# Fitting an antibody to the charged strands and hydrophobic edge of an SRPBCC protein

This site asks a binder to handle mixed chemistry. Its strands present interspersed arginines and acidic residues, which are costly to bury without partners, while an adjoining loop and helix expose proline and leucine. The target is an SRPBCC family protein from a Planctomycetaceae bacterium, possibly one domain of it, and the binder is an antibody Fv.

Target: MEEQVLTVKASPERVYAFFSRPEQLSQAMASIEHCELLPGGKVRWVLEEKVDQGIRFRGDYIVAYDGDGAEHVSWRSVEGNMRNDGDVWIKSLPGGGSEVRYRESVEPELPITPLMARLIKPLVARELRREIIQFLERVRDHLSN

Starting design: VH: QVQLQESGAEVMKPGASVKISCKATGYTFTDYTMEWMKQRPGGGLEYIGEILPQDGSTYYNEKFKGKATFTADTSSNTAYMQLSSLTSEDSAVYYCARKGILRQYWGQGTTLTVSS VL: DIELTQSPATLSVTPGDSVSLSCRASQSVDDYLHWYQQKSHEPPRLLIKYASTRVSGIPSRFSGSGSGTDFTLSINSVETEDFGMYFCGQNDDLPYTFGGGTKLEIK

The two are predicted to dock like this:
């Protein structure tokens, strides 16, 4: 699980729209091949295939998005080969802009045994954290321009 | 749809061996590990271990090492569990289950009765 | 091994009642705690994954909460189809383990 706090120039309304709309969210995502809207507030994400540490993986998973319309967006994985659960909390800042608290839990279902999974867990966690941080840097750029 | 079809009920004598099969359909057999569980009368569930059919890699719960042996046949999409040196403590329902981080699928169960 | 302790062992209720089932782990399992339902002569069915995430198709009257060592499965307004066994299971550490179960039965 990764938590980050960002400050952006965008209004809370623009931040909420960004995280609740797949077409906007995908602009900050690297390595996405396909995004498909499904009934009931669900989205299918298909990622570019990665080969890392000799393990081949292509994320293909469905998340359900939910939100209060203003201050909180959440998503929970419901199907596929990747756990991706998260929350975004948005606050107005004095003088303009927004504070964004971002939480994400990411876990791929790799085609490996539990012993191998335990062995490489620190490496997988480090790579996922790096990707989340890089994503949030792109989000900050997008929402501050 | 994902389906796991286990072999039928078995009645065995102490000291014998038995091989339970689990035929998988509806997904790519080599992409997911197959888990095995034991459920004794009274409802308790125990994780025995799992096999990755892609390369035959296994993990066994220490309690079942020497008791259970897993194999997989990728040409028939069938996983197997062999139980050796059977005793009355091995009498249970055995389930195969396809591992899934978001959803899990279970076979219907194989009842094993070991009696003299 | 991580021991999961479920309580109570049996709940006797009338349809329409709301109930809570407890699962306690002997050490932290973070949110790697899952809830299963098992009806007579059927395999277990996954209800809740990662402590609080309902599996697709599971009715909204089921909910899960907790993290670390203390977990709760709640059923709001029990229906007749809900009677059966409920197990918690953890996959944080090897070997994976299950609780002893809670039987939900009609009063």
């Amino acid at each position: 699980m990764e938590e980050q706090v960002l400050t952006v120039k965008a209004s809370p309304e623009r931040v909420y729209a960004f995280f609740s709309r797949p077409e906007q969210l995908s602009q900050a995502m690297a390595s996405i091949e396909h995004c498909e809207l499904l009934p009931g507030g669900k989205v299918r994400w298909v990622l570019e295939e990665k080969v890392d540490q000799g393990i081949r993986f292509r994320g293909d998973y469905i998340v359900a998005y939910d939100g209060d319309g203003a201050e909180h967006v959440s998503w929970r994985s419901v199907e596929g080969n990747m756990r991706n659960d998260g929350d975004v909390w948005i606050k107005s800042l004095p003088g303009g802009g927004s504070e964004v608290r971002y939480r994400e839990s990411v876990e791929p279902e790799l085609p490996i045994t539990p012993l191998m999974a335990r062995l490489i867990k620190p490496l997988v966690a480090r790579e996922l954290r790096r990707e989340i941080i890089q994503f949030l840097e792109r989000v900050r750029d997008h929402l501050s321009n | 749809q994902v389906q796991l079809q286990e072999s039928g009920a078995e009645v065995m004598k102490p000291g014998a061996s038995v091989k339970i099969s689990c035929k998988a359909t509806g997904y790519t057999f080599t992409d997911y590990t197959m888990e095995w569980m034991k459920q004794r009368p009274g409802g308790g569930l125990e994780y025995i271990g799992e096999i990755l059919p892609q390369d035959g890699s296994t993990y066994y719960n220490e309690k079942f090492k020497g008791k259970a042996t897993f194999t997989a046949d990728t040409s028939s999409n069938t996983a197997y569990m062999q139980l050796s040196s059977l005793t009355s403590e091995d009498s249970a329902v055995y389930y195969c289950a396809r591992k899934g981080i978001l959803r899990q699928y279970w076979g219907q169960g194989t009842t094993l009765t070991v009696s003299s | 091994d991580i021991e999961l302790t479920q309580s109570p062992a049996t709940l006797s209720v009338t349809p329409g009642d709301s109930v809570s089932l407890s699962c306690r782990a002997s050490q932290s399992v973070d949110d790697y705690l899952h809830w299963y339902q098992q009806k007579s002569h059927e395999p277990p069915r996954l209800l809740i994954k990662y402590a609080s995430t309902r599996v697709s198709g599971i009715p909204s009257r089921f909910s899960g909460s907790g993290s670390g060592t203390d977990f709760t499965l709640s059923i709001n307004s029990v229906e007749t189809e809900d009677f059966g066994m409920y197990f918690c299971g953890q996959n944080d550490d090897l070997p994976y383990t299950f609780g002893g179960g809670t039987k939900l039965e009609i009063k």

Nothing here is measured in a lab: both the structures and the outcomes come from computational prediction. Antibody residues carry H: or L: for the heavy or light chain and are numbered sequentially along each; unprefixed residues belong to the target. The starting design is the initial running best.

## Trial 1: H:G100Y/L:D93V

H:G100Y/L:D93V scores far below the starting design. H:G100, in CDR-H3, only grazes E109, while L:D93, in CDR-L3, forms a salt bridge with R118. The variant has no reliable pose, so new contacts cannot be read. Tyrosine may crowd the loop, and valine cannot pair with arginine; either could be responsible.

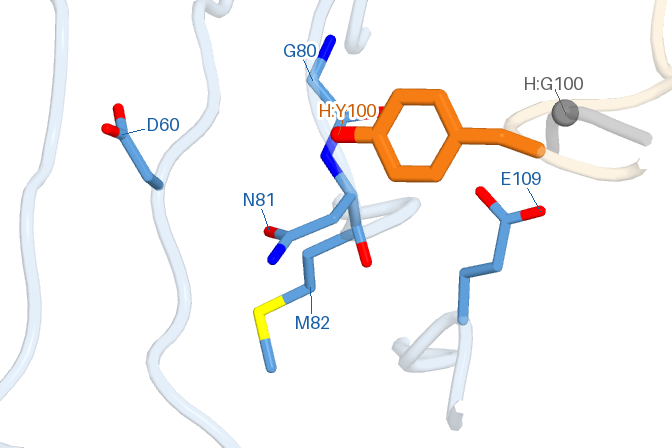
H:G100Y overlaid on the earlier pose near N81 and E109, with the old side chain gray, the new orange and target residues blue. Only one of the repeated predictions is pictured each time, with dashes for its possible hydrogen bonds; the discussion ignores those that don't recur across predictions.

## Trial 2: L:T53M/L:Y96I

L:T53M/L:Y96I gives a large predicted loss. L:T53 in CDR-L2 rests against R76, and L:Y96 in CDR-L3 brushes P114. The variant's placement is uncertain, but methionine may suit the charged strand poorly, and isoleucine gives up a ring that could cover proline.

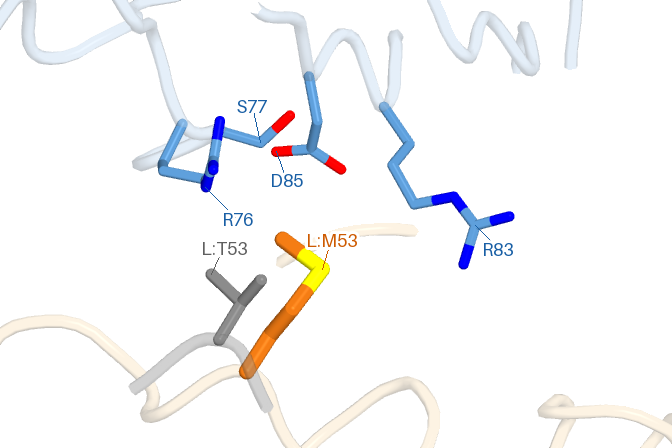
L:T53M with R76, S77, R83 and D85.

## Trial 3: H:I101P/H:R103N

H:I101P/H:R103N is expected to be a much weaker binder. H:I101 packs against M82 and R83, whereas H:R103 has no consistent target contact. No dependable complex emerges. Proline could distort CDR-H3, though losing the arginine may also matter indirectly.

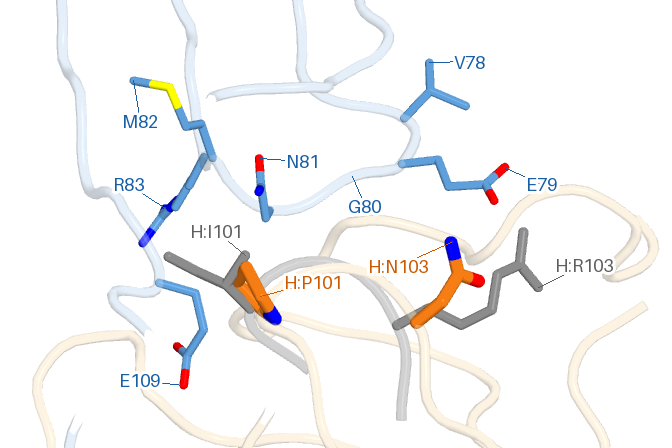
H:I101P/H:R103N beside the V78–R83 stretch and E109.

## Trial 4: H:Y59S/H:I101S

H:Y59S/H:I101S scores far below the running best, with no trustworthy pose. H:Y59 in CDR-H2 covers P114 and L115, and H:I101 lies against M82 and R83. Small, polar serines probably strip hydrophobic packing from both patches.

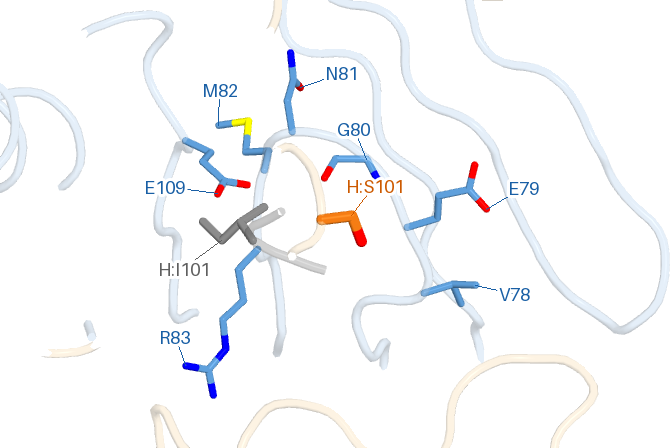
H:I101S beside the V78–R83 stretch and E109.

## Trial 5: H:L52D/H:G100D

A large predicted loss follows H:L52D/H:G100D. H:L52 in CDR-H2 sits on P111, and H:G100 is near E109. The new binding mode is unresolved, but a carboxylate is plausibly a poor neighbour for either a nonpolar proline ring or another acid.

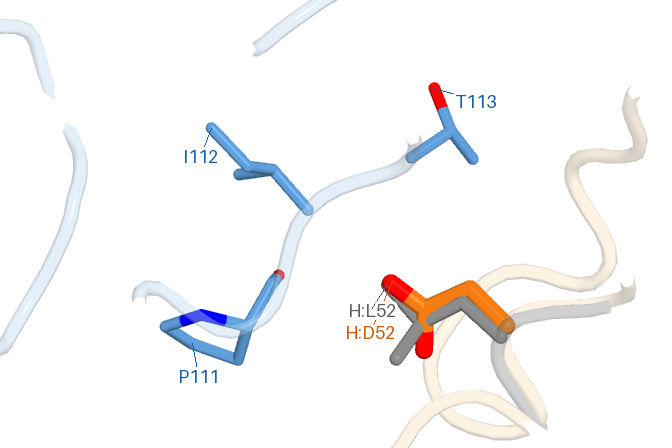
H:L52D overlaid on the earlier pose, with P111, I112 and T113.

## Trial 6: H:G100S

H:G100S alone scores below the running best and leaves the pose in doubt. Glycine's faint contact with E109 hardly explains this. Since even serine is disfavoured, and the tyrosine and aspartate variants also lose, the position may need glycine's small size or backbone freedom.

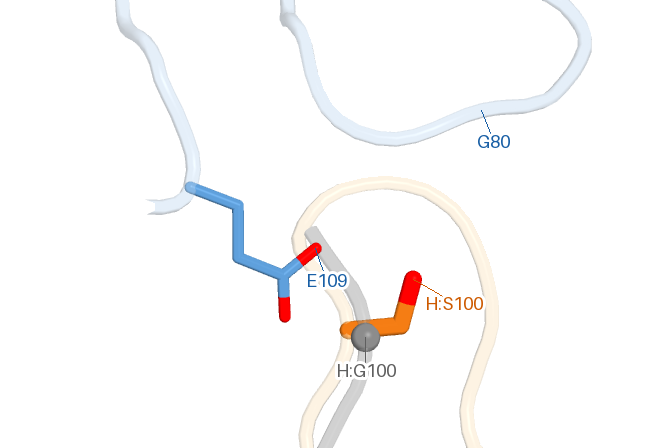
H:G100S with G80 and E109.

## Trial 7: H:Y32D/H:I101Y

H:Y32D/H:I101Y is expected to bind more weakly. H:Y32 in CDR-H1 has no persistent target contact, and the variant cannot be placed with confidence. Aspartate adds negative charge near an acidic loop, while tyrosine may not fit where H:I101 meets M82 and R83.

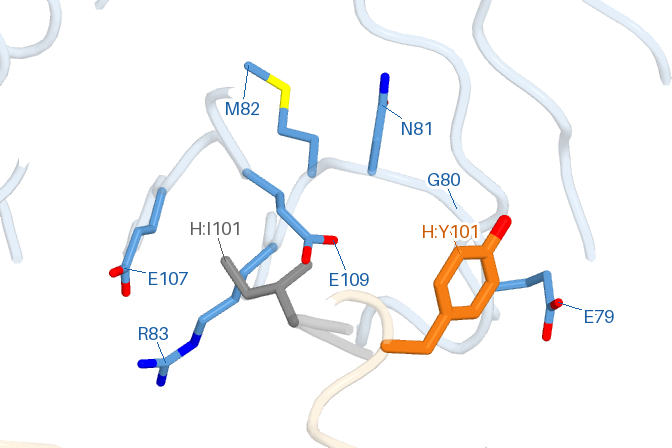
H:I101Y overlaid on the earlier pose, with M82, R83, E107 and E109.

## Trial 8: H:Y105G

H:Y105G brings a large predicted loss, with no well-defined pose. The tyrosine only skims E79, too little to account for the result. Its ring may instead support the base of CDR-H3, which glycine would leave more flexible.

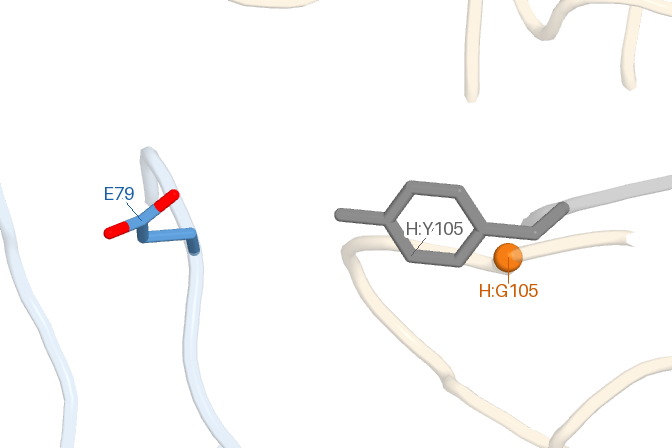
H:Y105G with E79.

## Trial 9: H:L52N/H:Y59V

H:L52N/H:Y59V scores well below the running best. These CDR-H2 residues normally cover P111, P114 and L115. The variant docks ambiguously, but as in trials 4 and 5, smaller or more polar replacements seem a poor match for this hydrophobic edge.

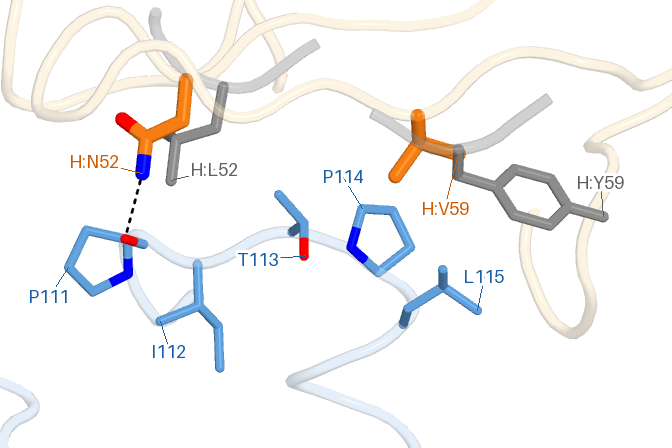
H:L52N/H:Y59V along the P111–L115 stretch.

## Trial 10: H:I101L/L:Y32F

H:I101L/L:Y32F gives a predicted loss, and again no settled pose. L:Y32 in CDR-L1 packs against E107 and hydrogen-bonds to it, which phenylalanine has no hydroxyl to do. Leucine preserves hydrophobicity but changes the branching presented to M82 and R83. Either conservative mutation could carry the cost.

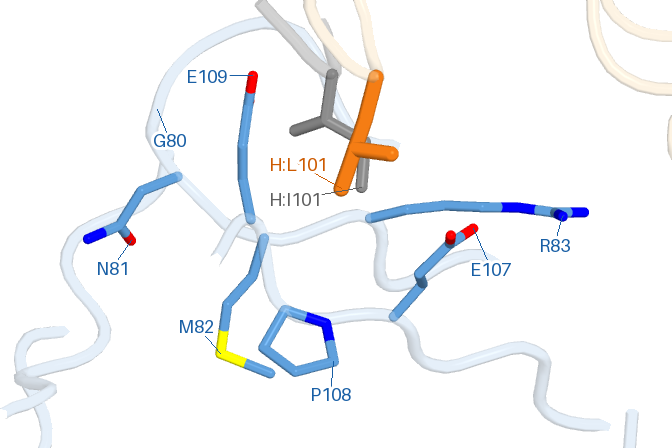
H:I101L with M82, R83, E107 and E109.

## Trial 11: L:D31Y/L:D93S

L:D31Y/L:D93S is expected to be a far weaker binder. L:D31 in CDR-L1 pairs with R83, as L:D93 does with R118. The resulting geometry is unreliable, but neutral replacements cannot make these salt bridges, the likeliest explanation.

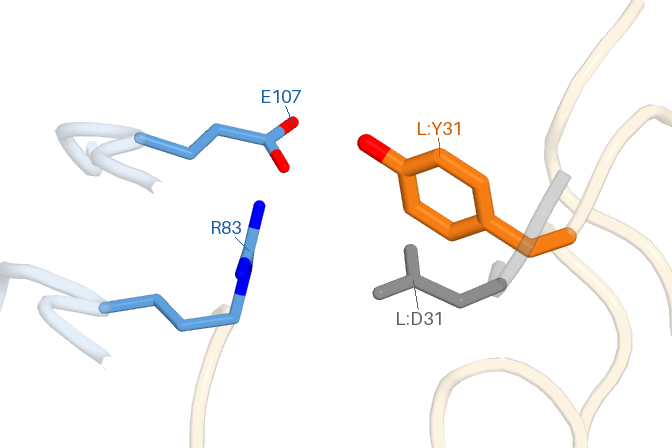
L:D31Y with R83 and E107.

## Trial 12: H:Y32L

H:Y32L scores above the starting design and becomes the running best. Where tyrosine made no lasting contact, leucine lightly touches N81 and E109. Such marginal contacts do not really explain the gain; a smaller side chain may let CDR-H1 settle against this loop.

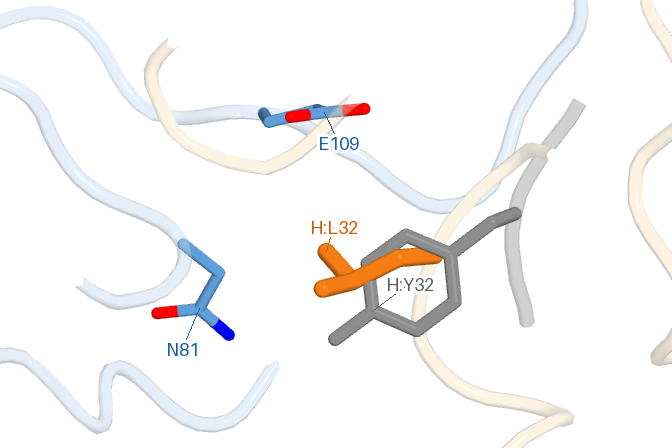
H:Y32L with N81 and E109.

## Trial 13: H:L32R/L:Y96W

H:L32R/L:Y96W delivers a large predicted gain, and both mutations carry forward. H:R32 packs against E109, and L:W96 lies firmly on P114, which tyrosine only brushed. Positive charge should suit the acidic loop, and the broader indole should suit proline, but their contributions cannot be separated.

The surroundings shift too. H:R98 gains a salt bridge to E109, H:I101 trades contact with S77 and E79 for M82 and E107, and H:Y105 loses a hydrogen bond to E79.

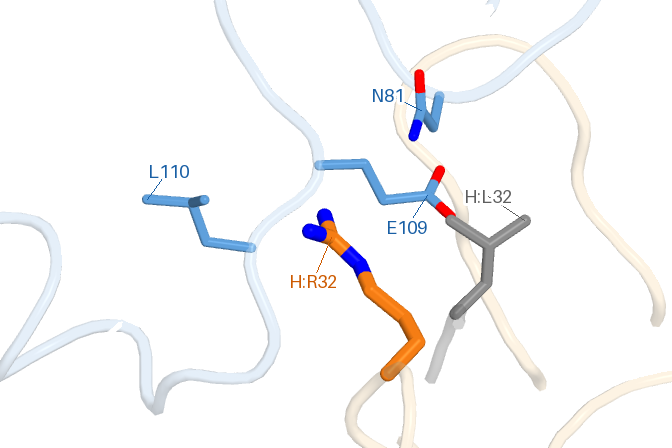
H:L32R with N81, E109 and L110.

## Trial 14: H:L102S/L:L94I

H:L102S/L:L94I scores above the running best and replaces it. In CDR-H3, H:L102 spread across S77, E79, G80 and R83; serine keeps only E79. In CDR-L3, L:I94 meets P114, L115 and R118 just as leucine did. H:R32 takes over the E109 salt bridge from H:R98, while H:L52 lets go of I112 and H:I101 of E107.

The design thus improves while shedding contacts. Serine may suit the polar strand better, or isoleucine may fit the helix more closely.

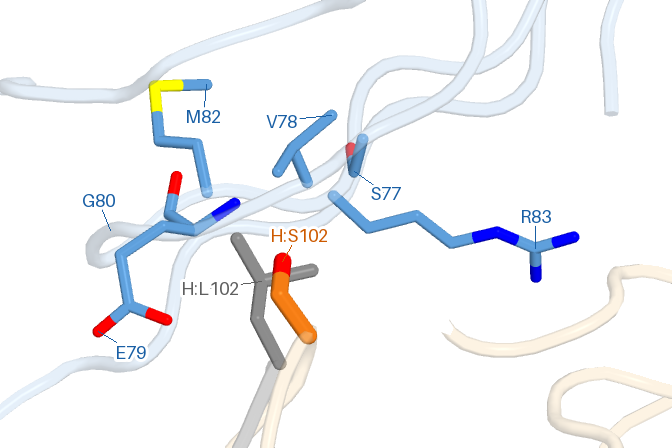
H:L102S with S77, E79, G80 and R83.

## Trial 15: H:T58P/L:I94G

With H:T58P/L:I94G comes a large predicted loss. Proline in CDR-H2 loses the threonine's slight contact with T113. Glycine abandons P114 and L115 and scarcely reaches R118, and L:W96 also comes off P114. A new backbone hydrogen bond between L:D92 and K121 does not compensate. Uncovering the helix is the probable cause, although proline may contribute.

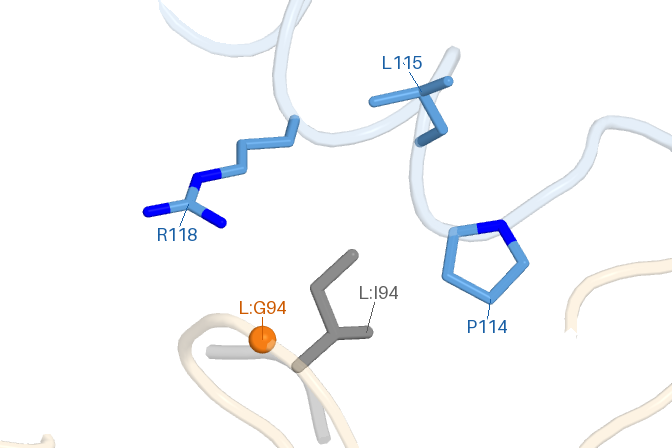
L:I94G with P114, L115 and R118.

## Trial 16: H:S102F/L:I94L

H:S102F/L:I94L scores far below the running best. Phenylalanine extends beyond E79 to S77, V78, G80, M82 and R83, while L:L94 keeps P114 and L115 but loses R118. Earlier running bests tolerated that leucine, so suspicion falls on the phenylalanine, which may bury polar groups without satisfying them. It is not tested alone, however.

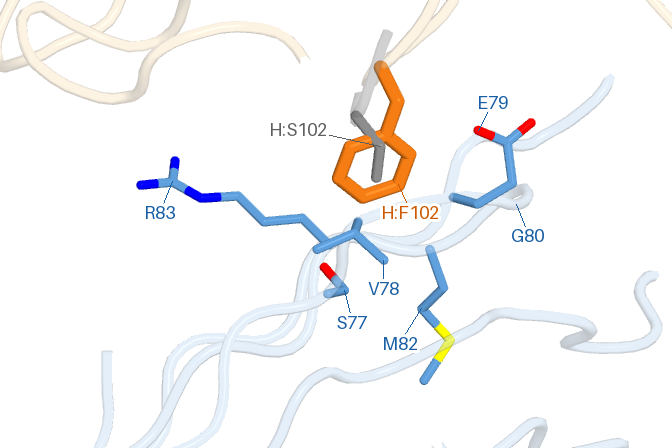
H:S102F with S77, V78, E79, G80, M82 and R83.

## The best design

The overall best comes from trial 14. It carries H:Y32R/H:L102S/L:L94I/L:Y96W, has a confidently modelled interface and scores far above the start.

Final design: VH: QVQLQESGAEVMKPGASVKISCKATGYTFTDRTMEWMKQRPGGGLEYIGEILPQDGSTYYNEKFKGKATFTADTSSNTAYMQLSSLTSEDSAVYYCARKGISRQYWGQGTTLTVSS VL: DIELTQSPATLSVTPGDSVSLSCRASQSVDDYLHWYQQKSHEPPRLLIKYASTRVSGIPSRFSGSGSGTDFTLSINSVETEDFGMYFCGQNDDIPWTFGGGTKLEIK

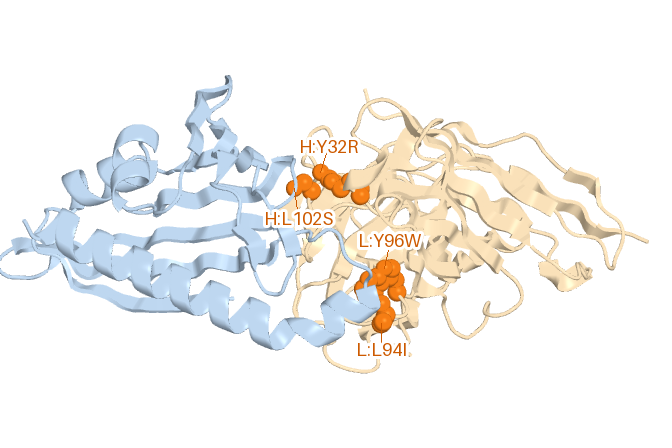
The final complex, with the target pale blue, the antibody pale orange and side chains that differ from the start as orange spheres.

## What this target wants

The predictions favor hydrophobic cover for the loop and helix: H:L52 on P111, the aromatic H:Y59 and L:W96 on P114, and the branched L:I94 across P114, L115 and R118. H:E50 also packs against P114.

For the charged residues, they favor specific partners: H:R32 for E109, L:D31 for R83, L:D93 for R118 and the L:Y32 hydroxyl for E107. L:Y50 lies against R83, and framework L:K49 hydrogen-bonds to the S77 backbone.

In CDR-H3, the preferred pattern is glycine at H:100, isoleucine at H:101, a small polar residue at H:102 beside E79, and tyrosine at H:105. H:I101 packs against M82, R83 and E109, and makes a backbone hydrogen bond with E109.

Most of these preferences rest on paired mutations or modelled contacts; only H:G100S, H:Y105G and H:Y32L are tested singly. Within that limit, the predictions argue against replacing H:G100 or H:Y105, adding acids near E109, removing the light-chain salt bridges, thinning the cover on P114, or putting a bulky aromatic at H:102.